# Side-chain swaps in a nanobody against a DUF424 protein

The starting design is a 125-residue nanobody that lays its CDR2 alongside a strand of the target, a DUF424 domain-containing protein from Candidatus Altarchaeales. All structures and binding changes here come from computation, not measurement.

Target sequence: MVAACEKSLIGKTFKEGKITLKVTEGFYKGEEISEDKLLELLKKATIANLVGKPVDLAINHNLVDEDGVMEISGIKYAQIFVMK

Starting nanobody: QVQLVESGGGLVQAGGSLRLSCAASGSVSGIPIFGWYRQAPGKQRELVAAINLGQLELEADSVKGRFTISRGNAKNTVYLQMNSLSVEDTAVYYCAAIPMGRLGPFNPNVEYDYWGQGTQVTVSS

This is the structural model for those sequences.
């Protein structure tokens, strides 16, 4: 499982209507990696949770459909699920 | 196969609080969505809160900011913190899960595959 976001979002909470997105350290904090390394991880992952810039990267590489992207107070969120 | 076990229900006076817990066991490999449902006698089962692996949370209008769903550190435990309880919150509360292998965006309103046996919450006036 992969959880990725740009560093500046870690620890923040975004709320819009009934939806709350919490970018918790326990889930999202990890090592800083390049975009190339992130793409490598995403192509192998069975589950990925992406917040912010990593969502744009995934869209640009056809790893997630645009209609599967949510936006909460201007912050993009997406999940990737791979069957098998 | 996933098994869900709720705990934390009971009798509480109006205005009080309870915290429900749900533990998932069995073939758990990162359950993408947990939901808490409730069913009062003679009423349809309703979703009160949902959470996914990414910490995206939904809360139903019927509970008006009084209930908070969260996931434990192991990611296979989910909690429902219920505050400011009223007699209208009296119901059997069910934990439900959508397993990995279901494709699609976050949609907490889809049919859940796994259900717990329920825990009774009774709010006295």
């Amino acid at each position: 499982m992969v959880a990725a976001c740009e560093k500046s979002l870690i620890g923040k909470t975004f709320k819009e209507g009934k939806i709350t997105l919490k970018v918790t350290e326990g889930f999202y904090k990890g090592e800083e990696i390049s975009e190339d390394k992130l793409l490598e991880l995403l192509k192998k992952a069975t589950i990925a949770n992406l917040v912010g810039k990593p969502v744009d990267l995934a869209i640009n590489h056809n790893l997630v459909d645009e209609d599967g992207v949510m936006e909460i107070s201007g912050i993009k969120y997406a999940q990737i699920f791979v069957m098998k | 196969q996933v098994q869900l076990v709720e705990s934390g229900g009971g009798l509480v006076q109006a205005g009080g609080s309870l915290r429900l817990s749900c533990a998932a066991s069995g073939s758990v490999s990162g359950i993408p969505i947990f939901g808490w449902y409730r069913q009062a006698p003679g009423k349809q089962r309703e979703l009160v809160a949902a959470i996914n692996l990414g910490q995206l949370e939904l809360e139903a209008d019927s509970v008006k900011g009084r209930f908070t769903i969260s996931r434990g550190n192991a990611k296979n435990t989910v909690y429902l913190q219920m505050n400011s309880l009223s007699v209208e919150d009296t119901a059997v509360y069910y934990c439900a899960a959508i397993p990995m292998g279901r494709l699609g965006p976050f949609n907490p309103n889809v049919e859940y595959d796994y259900w717990g046996q329920g825990t009774q919450v009774t709010v006295s006036s």

Numbering is sequential along each chain and follows no antibody scheme. Binder Gln55, Glu57 and Glu59 pair backbone to backbone with target Lys22, Thr20 and Lys18, while binder Leu56 sits in a hydrophobic patch. CDR1 and CDR3 add packing around target Ile47, Met70 and Phe81. Each mutant is built from, and compared with, the best design so far, which I call the parent sequence.

## The CDR2 strand and its flanking loops

Against the parent sequence, Leu56→Ala with Glu59→Tyr is predicted to make a far poorer binder. Leu56 nestles among target Ile19, Leu21, Met70, Ile72 and Tyr77, a space alanine probably cannot fill. The mutant has no reliable placement, though, and the swap at Glu59 may share the blame.

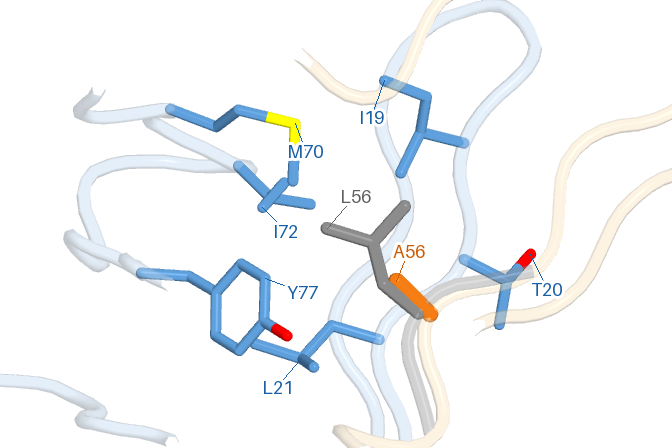
Leu56→Ala, with the old side chain gray, the new one orange, and target residues including Leu21, Met70 and Tyr77 blue. Throughout, dashed lines are the polar contacts of just the one model drawn; some don't hold up in repeat predictions, and the text doesn't count them.

The Gly101→His mutant, modelled with the target, seems no different as a binder. Glycine has no steady partner and histidine only grazes target Met83, so the added ring apparently buries little surface.

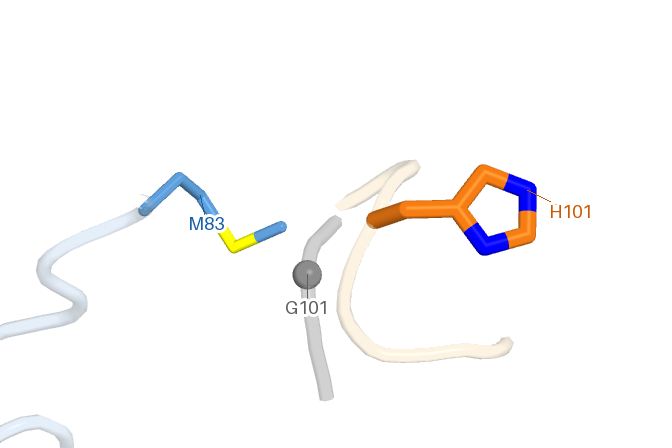
Gly101→His beside target Met83.

Here's my read on Pro105→Arg: probably no real difference in predicted affinity. Proline rests on target Gly68, and arginine extends that contact to Asp67. The opposite charges look inviting, but the model shows packing without a salt bridge.

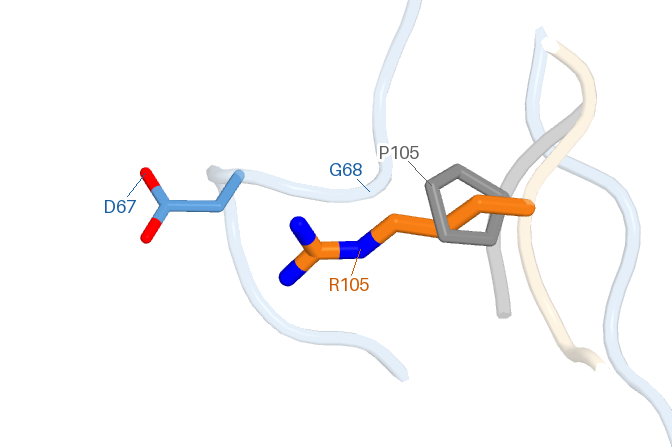
Pro105→Arg with target Asp67 and Gly68.

Gly30→Ser is predicted to leave binding about unchanged. This CDR1 glycine only brushes target Ile47, and serine holds no lasting contact, so there seems little to lose.

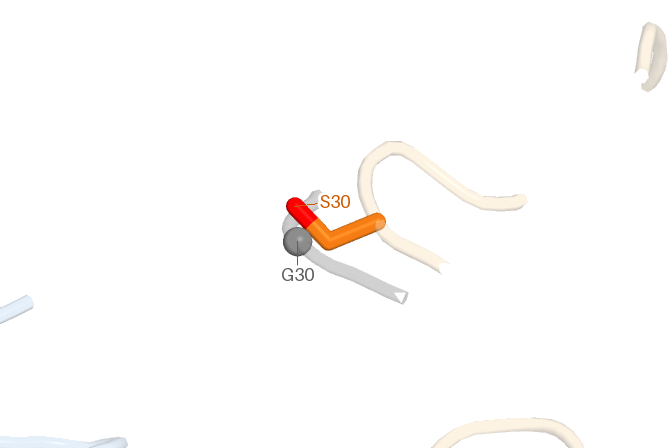
Gly30→Ser, with no target residue near enough to draw.

The mutant combining Leu53→Tyr and Gly101→Met is modelled as a weaker binder. Leu53 lies against target Met1 and Ile47 in the parent, but the mutant cannot be placed with confidence. Since position 101 tolerates histidine, I suspect the bulky tyrosine, although neither swap is tested alone.

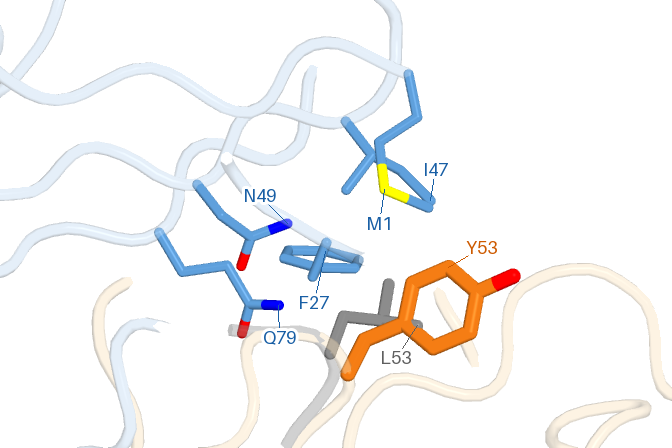
Leu53→Tyr among target Met1, Phe27 and Ile47.

For Ser29→Tyr with Leu56→Lys, the prediction is a loss in affinity. Ser29 has no regular contact to give up, whereas lysine at 56 would bring a charge into the target's hydrophobic patch. Burying an unpaired charge is costly, which makes it the likelier cause, though there is no trustworthy pose to check.

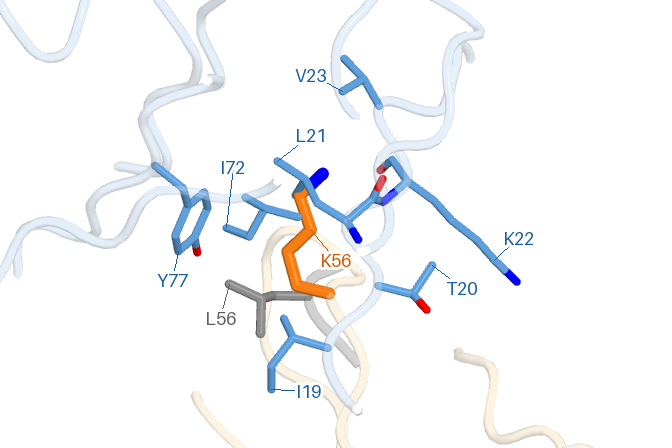
Leu56→Lys laid onto the parent's pose, near target Ile19, Leu21, Ile72 and Tyr77.

Together, Gly54→Ser and Leu56→Val are predicted to make a much poorer binder. The Gly54 backbone hydrogen-bonds to target Tyr28 and Asn49, and a side chain there could crowd that approach. Valine, shorter than leucine and branched nearer the backbone, could also underfill the patch. The mutant finds no convincing fit, and either swap could be responsible.

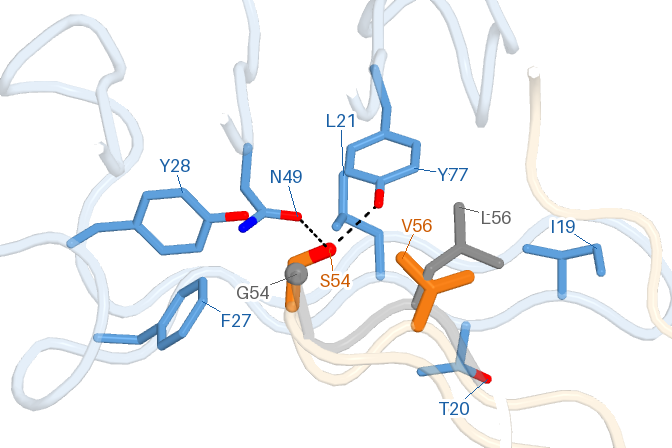
Gly54→Ser and Leu56→Val with target Leu21, Tyr28, Asn49 and Tyr77.

Modelled in the complex, Leu53→Val with Gly104→Gln seems to bind about as well as the parent. Valine keeps target Met1 and trades Ile47 for Phe27, while glutamine just reaches target Phe81. Position 53 appears content with a smaller aliphatic side chain.

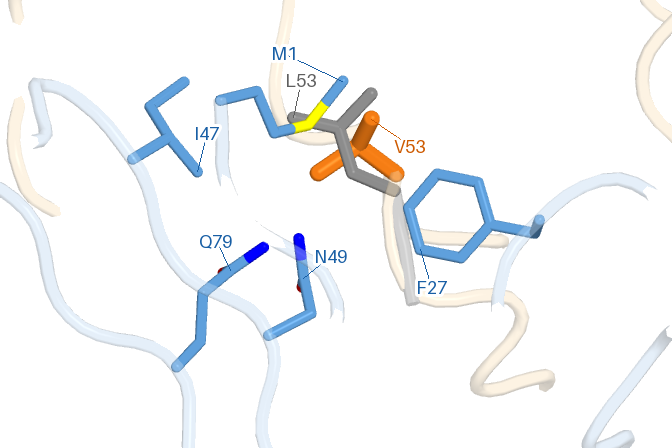
Leu53→Val among target Met1, Phe27 and Ile47.

My read on Met100→Asn is no real change in computed affinity. The side chain moves from target Ile47 to Met83, and binder Leu103 loses its contact with target Phe81. That this costs so little suggests an adaptable part of the interface.

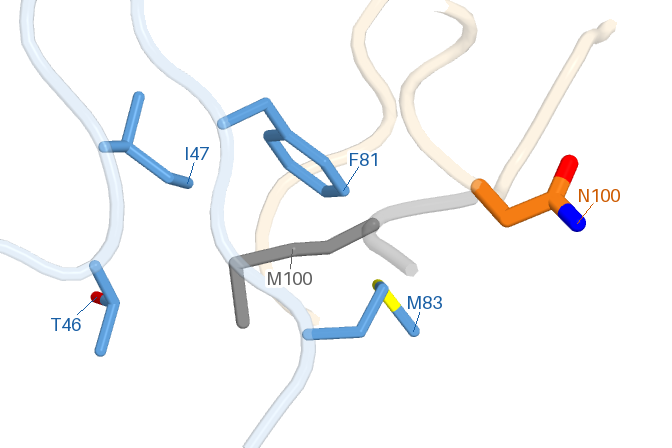
Met100→Asn with target Ile47, Phe81 and Met83.

## Around target Tyr77, Lys22 and Ile47

Against the parent sequence, Asn52→Arg with Gly104→Tyr is predicted to bind far more weakly. Asn52 hydrogen-bonds to target Tyr77, while Gly104 has no steady partner. Arginine may be too long to replace that close polar contact, but the mutant's placement is uncertain and the new tyrosine could contribute.

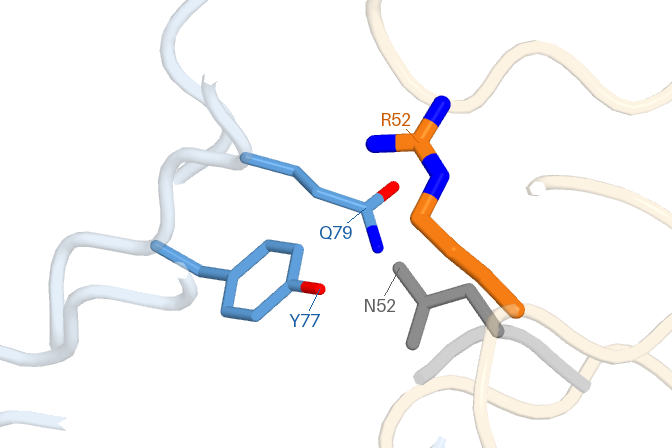
Asn52→Arg near target Tyr77 and Gln79.

The Asn52→Ile mutant is modelled as a far weaker binder. It has no dependable pose, and here a single swap is responsible. Isoleucine's side chain cannot hydrogen-bond to target Tyr77, so, taking arginine into account too, I infer that this site needs something both compact and polar.

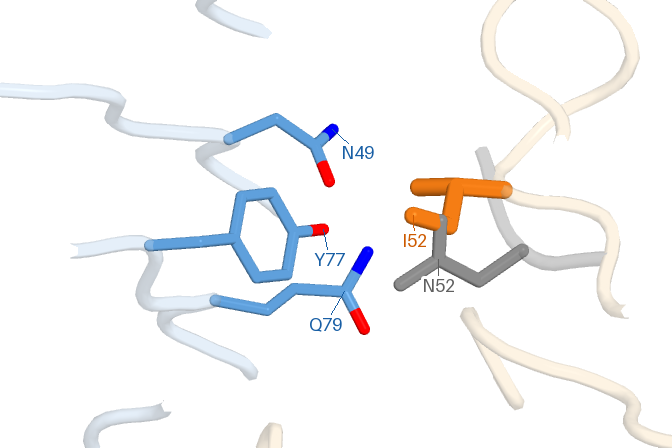
Asn52→Ile near target Asn49, Tyr77 and Gln79.

Here's my read on Gly30→Ile with Gln55→Gly: probably a gain in predicted affinity. Glycine at 55 keeps the backbone hydrogen bond to target Lys22 but gives up glutamine's packing against target Lys22 and Phe27. Ile30 makes no steady contact, so the contacts don't explain the gain. Glycine may let CDR2 turn more comfortably, though the pair cannot be separated here. Both swaps enter the parent sequence.

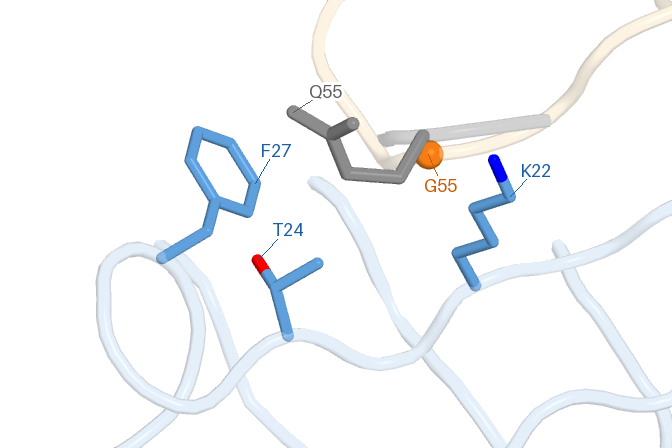
Gln55→Gly with target Lys22, Thr24 and Phe27.

Against this new parent, Phe34→Met with Met100→Leu is predicted to leave binding much the same. Neither side chain at 34 engages the target. Leu100 keeps methionine's contact with target Ile47 and adds Phe81, without evident benefit, so the parent stays.

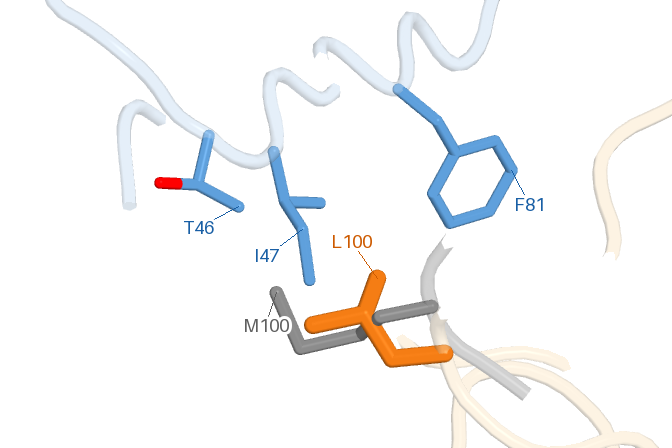
Met100→Leu with target Thr46, Ile47 and Phe81.

## Along target Lys18 and Ile19

The mutant carrying Leu58→Gly and Glu59→Asn looks far weaker in the model. In the parent, Leu58 leans on target Ile19 and the Glu59 backbone pairs with target Lys18. The mutant has no settled binding position. Glycine might loosen this stretch of strand, and removing the neighboring negative charge might also matter.

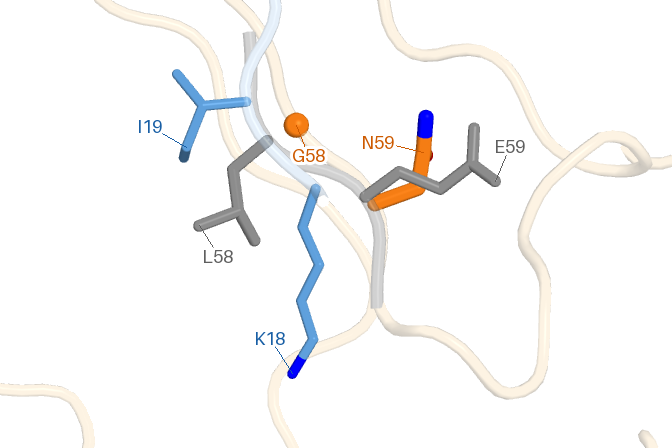
Leu58→Gly and Glu59→Asn laid onto the parent's pose, beside target Lys18 and Ile19.

For Leu58→Asn with Arg102→Tyr, expect a large loss in affinity. Asparagine is a poor substitute for leucine against target Ile19 and, like glycine, is often unfavorable in strands. Arg102 has no steady target contact but could influence the shape of CDR3. With no reliable complex, the cause remains open.

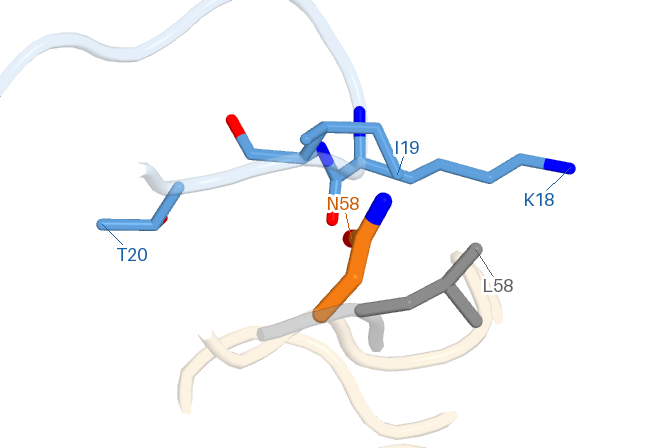
Leu58→Asn laid onto the parent's pose, beside target Lys18, Ile19 and Thr20.

Leu58→Ser with Gly101→Ser is predicted to make a better binder. Ser58 only skims target Lys18 and Ile19, and position 101 still has no steady partner, so contacts offer no explanation. Lost leucine packing alone therefore seems unlikely to account for the previous two results. Serine may suit the local backbone better than glycine or asparagine, or the accompanying swaps may decide things. Both serines are carried forward.

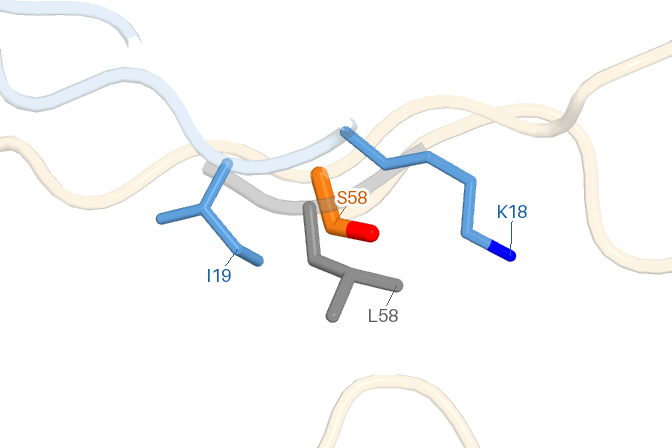
Leu58→Ser beside target Lys18 and Ile19.

Modelled with the target, the mutant with Gly55→Gln and Glu59→Tyr seems a weaker binder. Gln55 regains its packing against target Lys22 and Phe27. Binder Leu53 and Leu56 pick up target Ile47 and Ile19, respectively, and binder Ser58 hydrogen-bonds to the target's Lys18 backbone. However, Glu59 has both a salt bridge to target Lys15 and a backbone bond to Lys18 in this parent, whereas tyrosine hardly reaches Lys18. That loss, the removal of glycine, or both may outweigh the added contacts. Neither swap is kept.

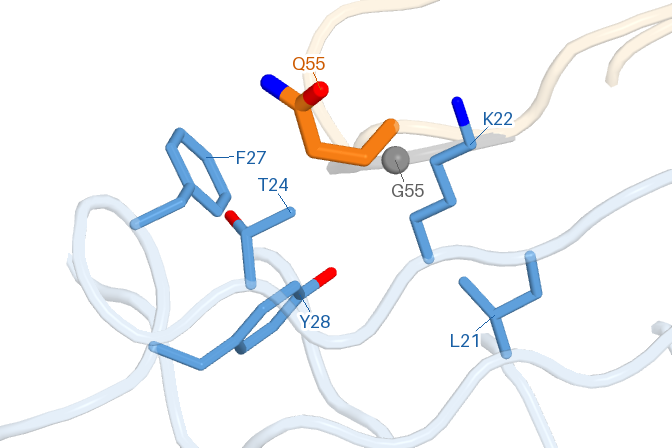
Gly55→Gln with target Lys22, Phe27 and Tyr28.

## Around target Gln79 and Tyr28

My read on Pro32→Asn is a large gain in predicted affinity. Pro32 touches target Phe81 in the starting design but has no steady contact in the current parent. Asparagine hydrogen-bonds to target Gln79, which proline's side chain cannot do. Binder Ile30 also settles against target Ile47, and binder Phe106 against target Ile19 and Met70, although binder Glu59 loses its backbone bond to target Lys18. The benefit plausibly combines a new polar contact with better seating of the loops. Asn32 joins the parent sequence.

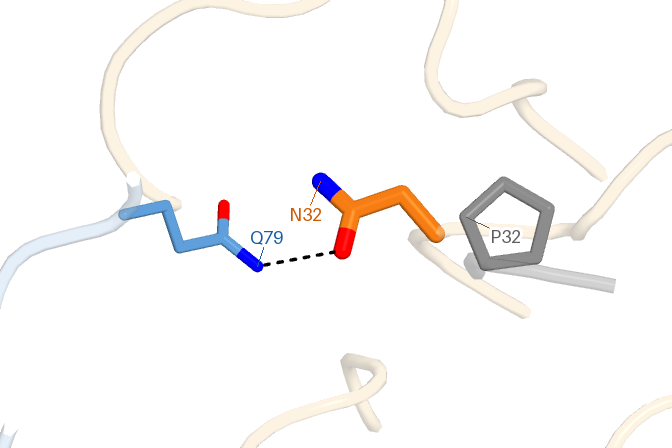
Pro32→Asn beside target Gln79.

Against that parent, Gly54→Asp with Ser101→Arg is predicted to make a far poorer binder. The Gly54 backbone bonds to target Tyr28, Ser101 has no fixed partner, and the mutant cannot be confidently positioned. Both mutants that add a side chain at 54 fare very badly, suggesting tight space or a backbone shape that needs glycine, although each carries a second swap.

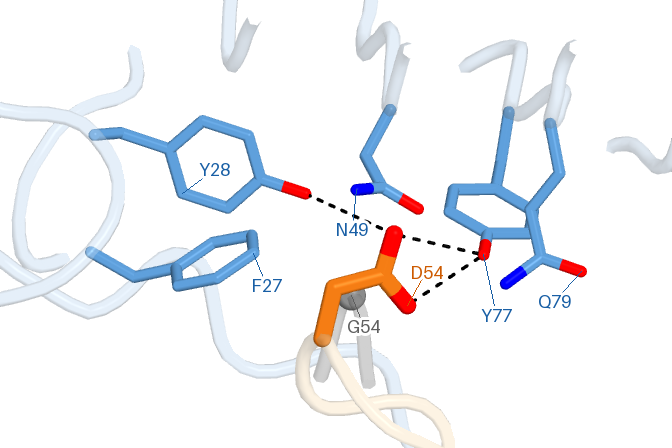
Gly54→Asp among target Phe27, Tyr28, Asn49 and Tyr77.

## The whole interface

The best design overall carries Gly30→Ile, Pro32→Asn, Gln55→Gly, Leu58→Ser and Gly101→Ser, and is predicted to bind far better than the start, with a confidently modelled interface.

Final nanobody: QVQLVESGGGLVQAGGSLRLSCAASGSVSIINIFGWYRQAPGKQRELVAAINLGGLESEADSVKGRFTISRGNAKNTVYLQMNSLSVEDTAVYYCAAIPMSRLGPFNPNVEYDYWGQGTQVTVSS

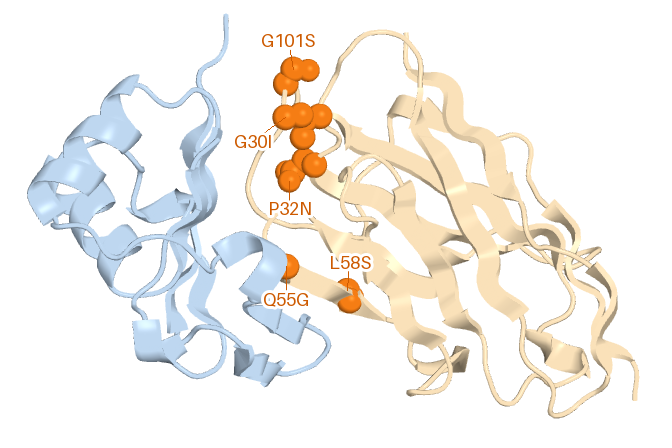
The final complex, with the target pale blue, the binder pale orange, and side chains that differ from the start as orange spheres.

The predictions favor a binder anchored by CDR2. Its Gly55 and Glu57 pair with the backbone of target Lys22 and Thr20, and Leu56 fills the patch formed by target Leu21, Met70, Ile72 and Tyr77. Acidic side chains at binder 57 and 61 form salt bridges with target Lys22 and Lys18, though neither position is varied here.

Around that anchor, they favor compact polar side chains with a partner in reach: Asn52 for target Tyr77 and Asn32 for target Gln79, both supported by single swaps. Paired swaps point more tentatively to a modest aliphatic residue at binder 53, glycine at 54 and 55, serine at 58 and glutamate at 59. Binder Ile30, Met100, Leu103 and Phe106 supply flanking hydrophobic contacts, although the swaps tried in CDR3 alone make little predicted difference.

The predictions argue against a long charged or nonpolar side chain at 52. With less certainty about individual blame, they also disfavor shrinking or charging Leu56, any side chain at 54, an aromatic ring at 53, glycine or asparagine at 58, and tyrosine or asparagine at 59.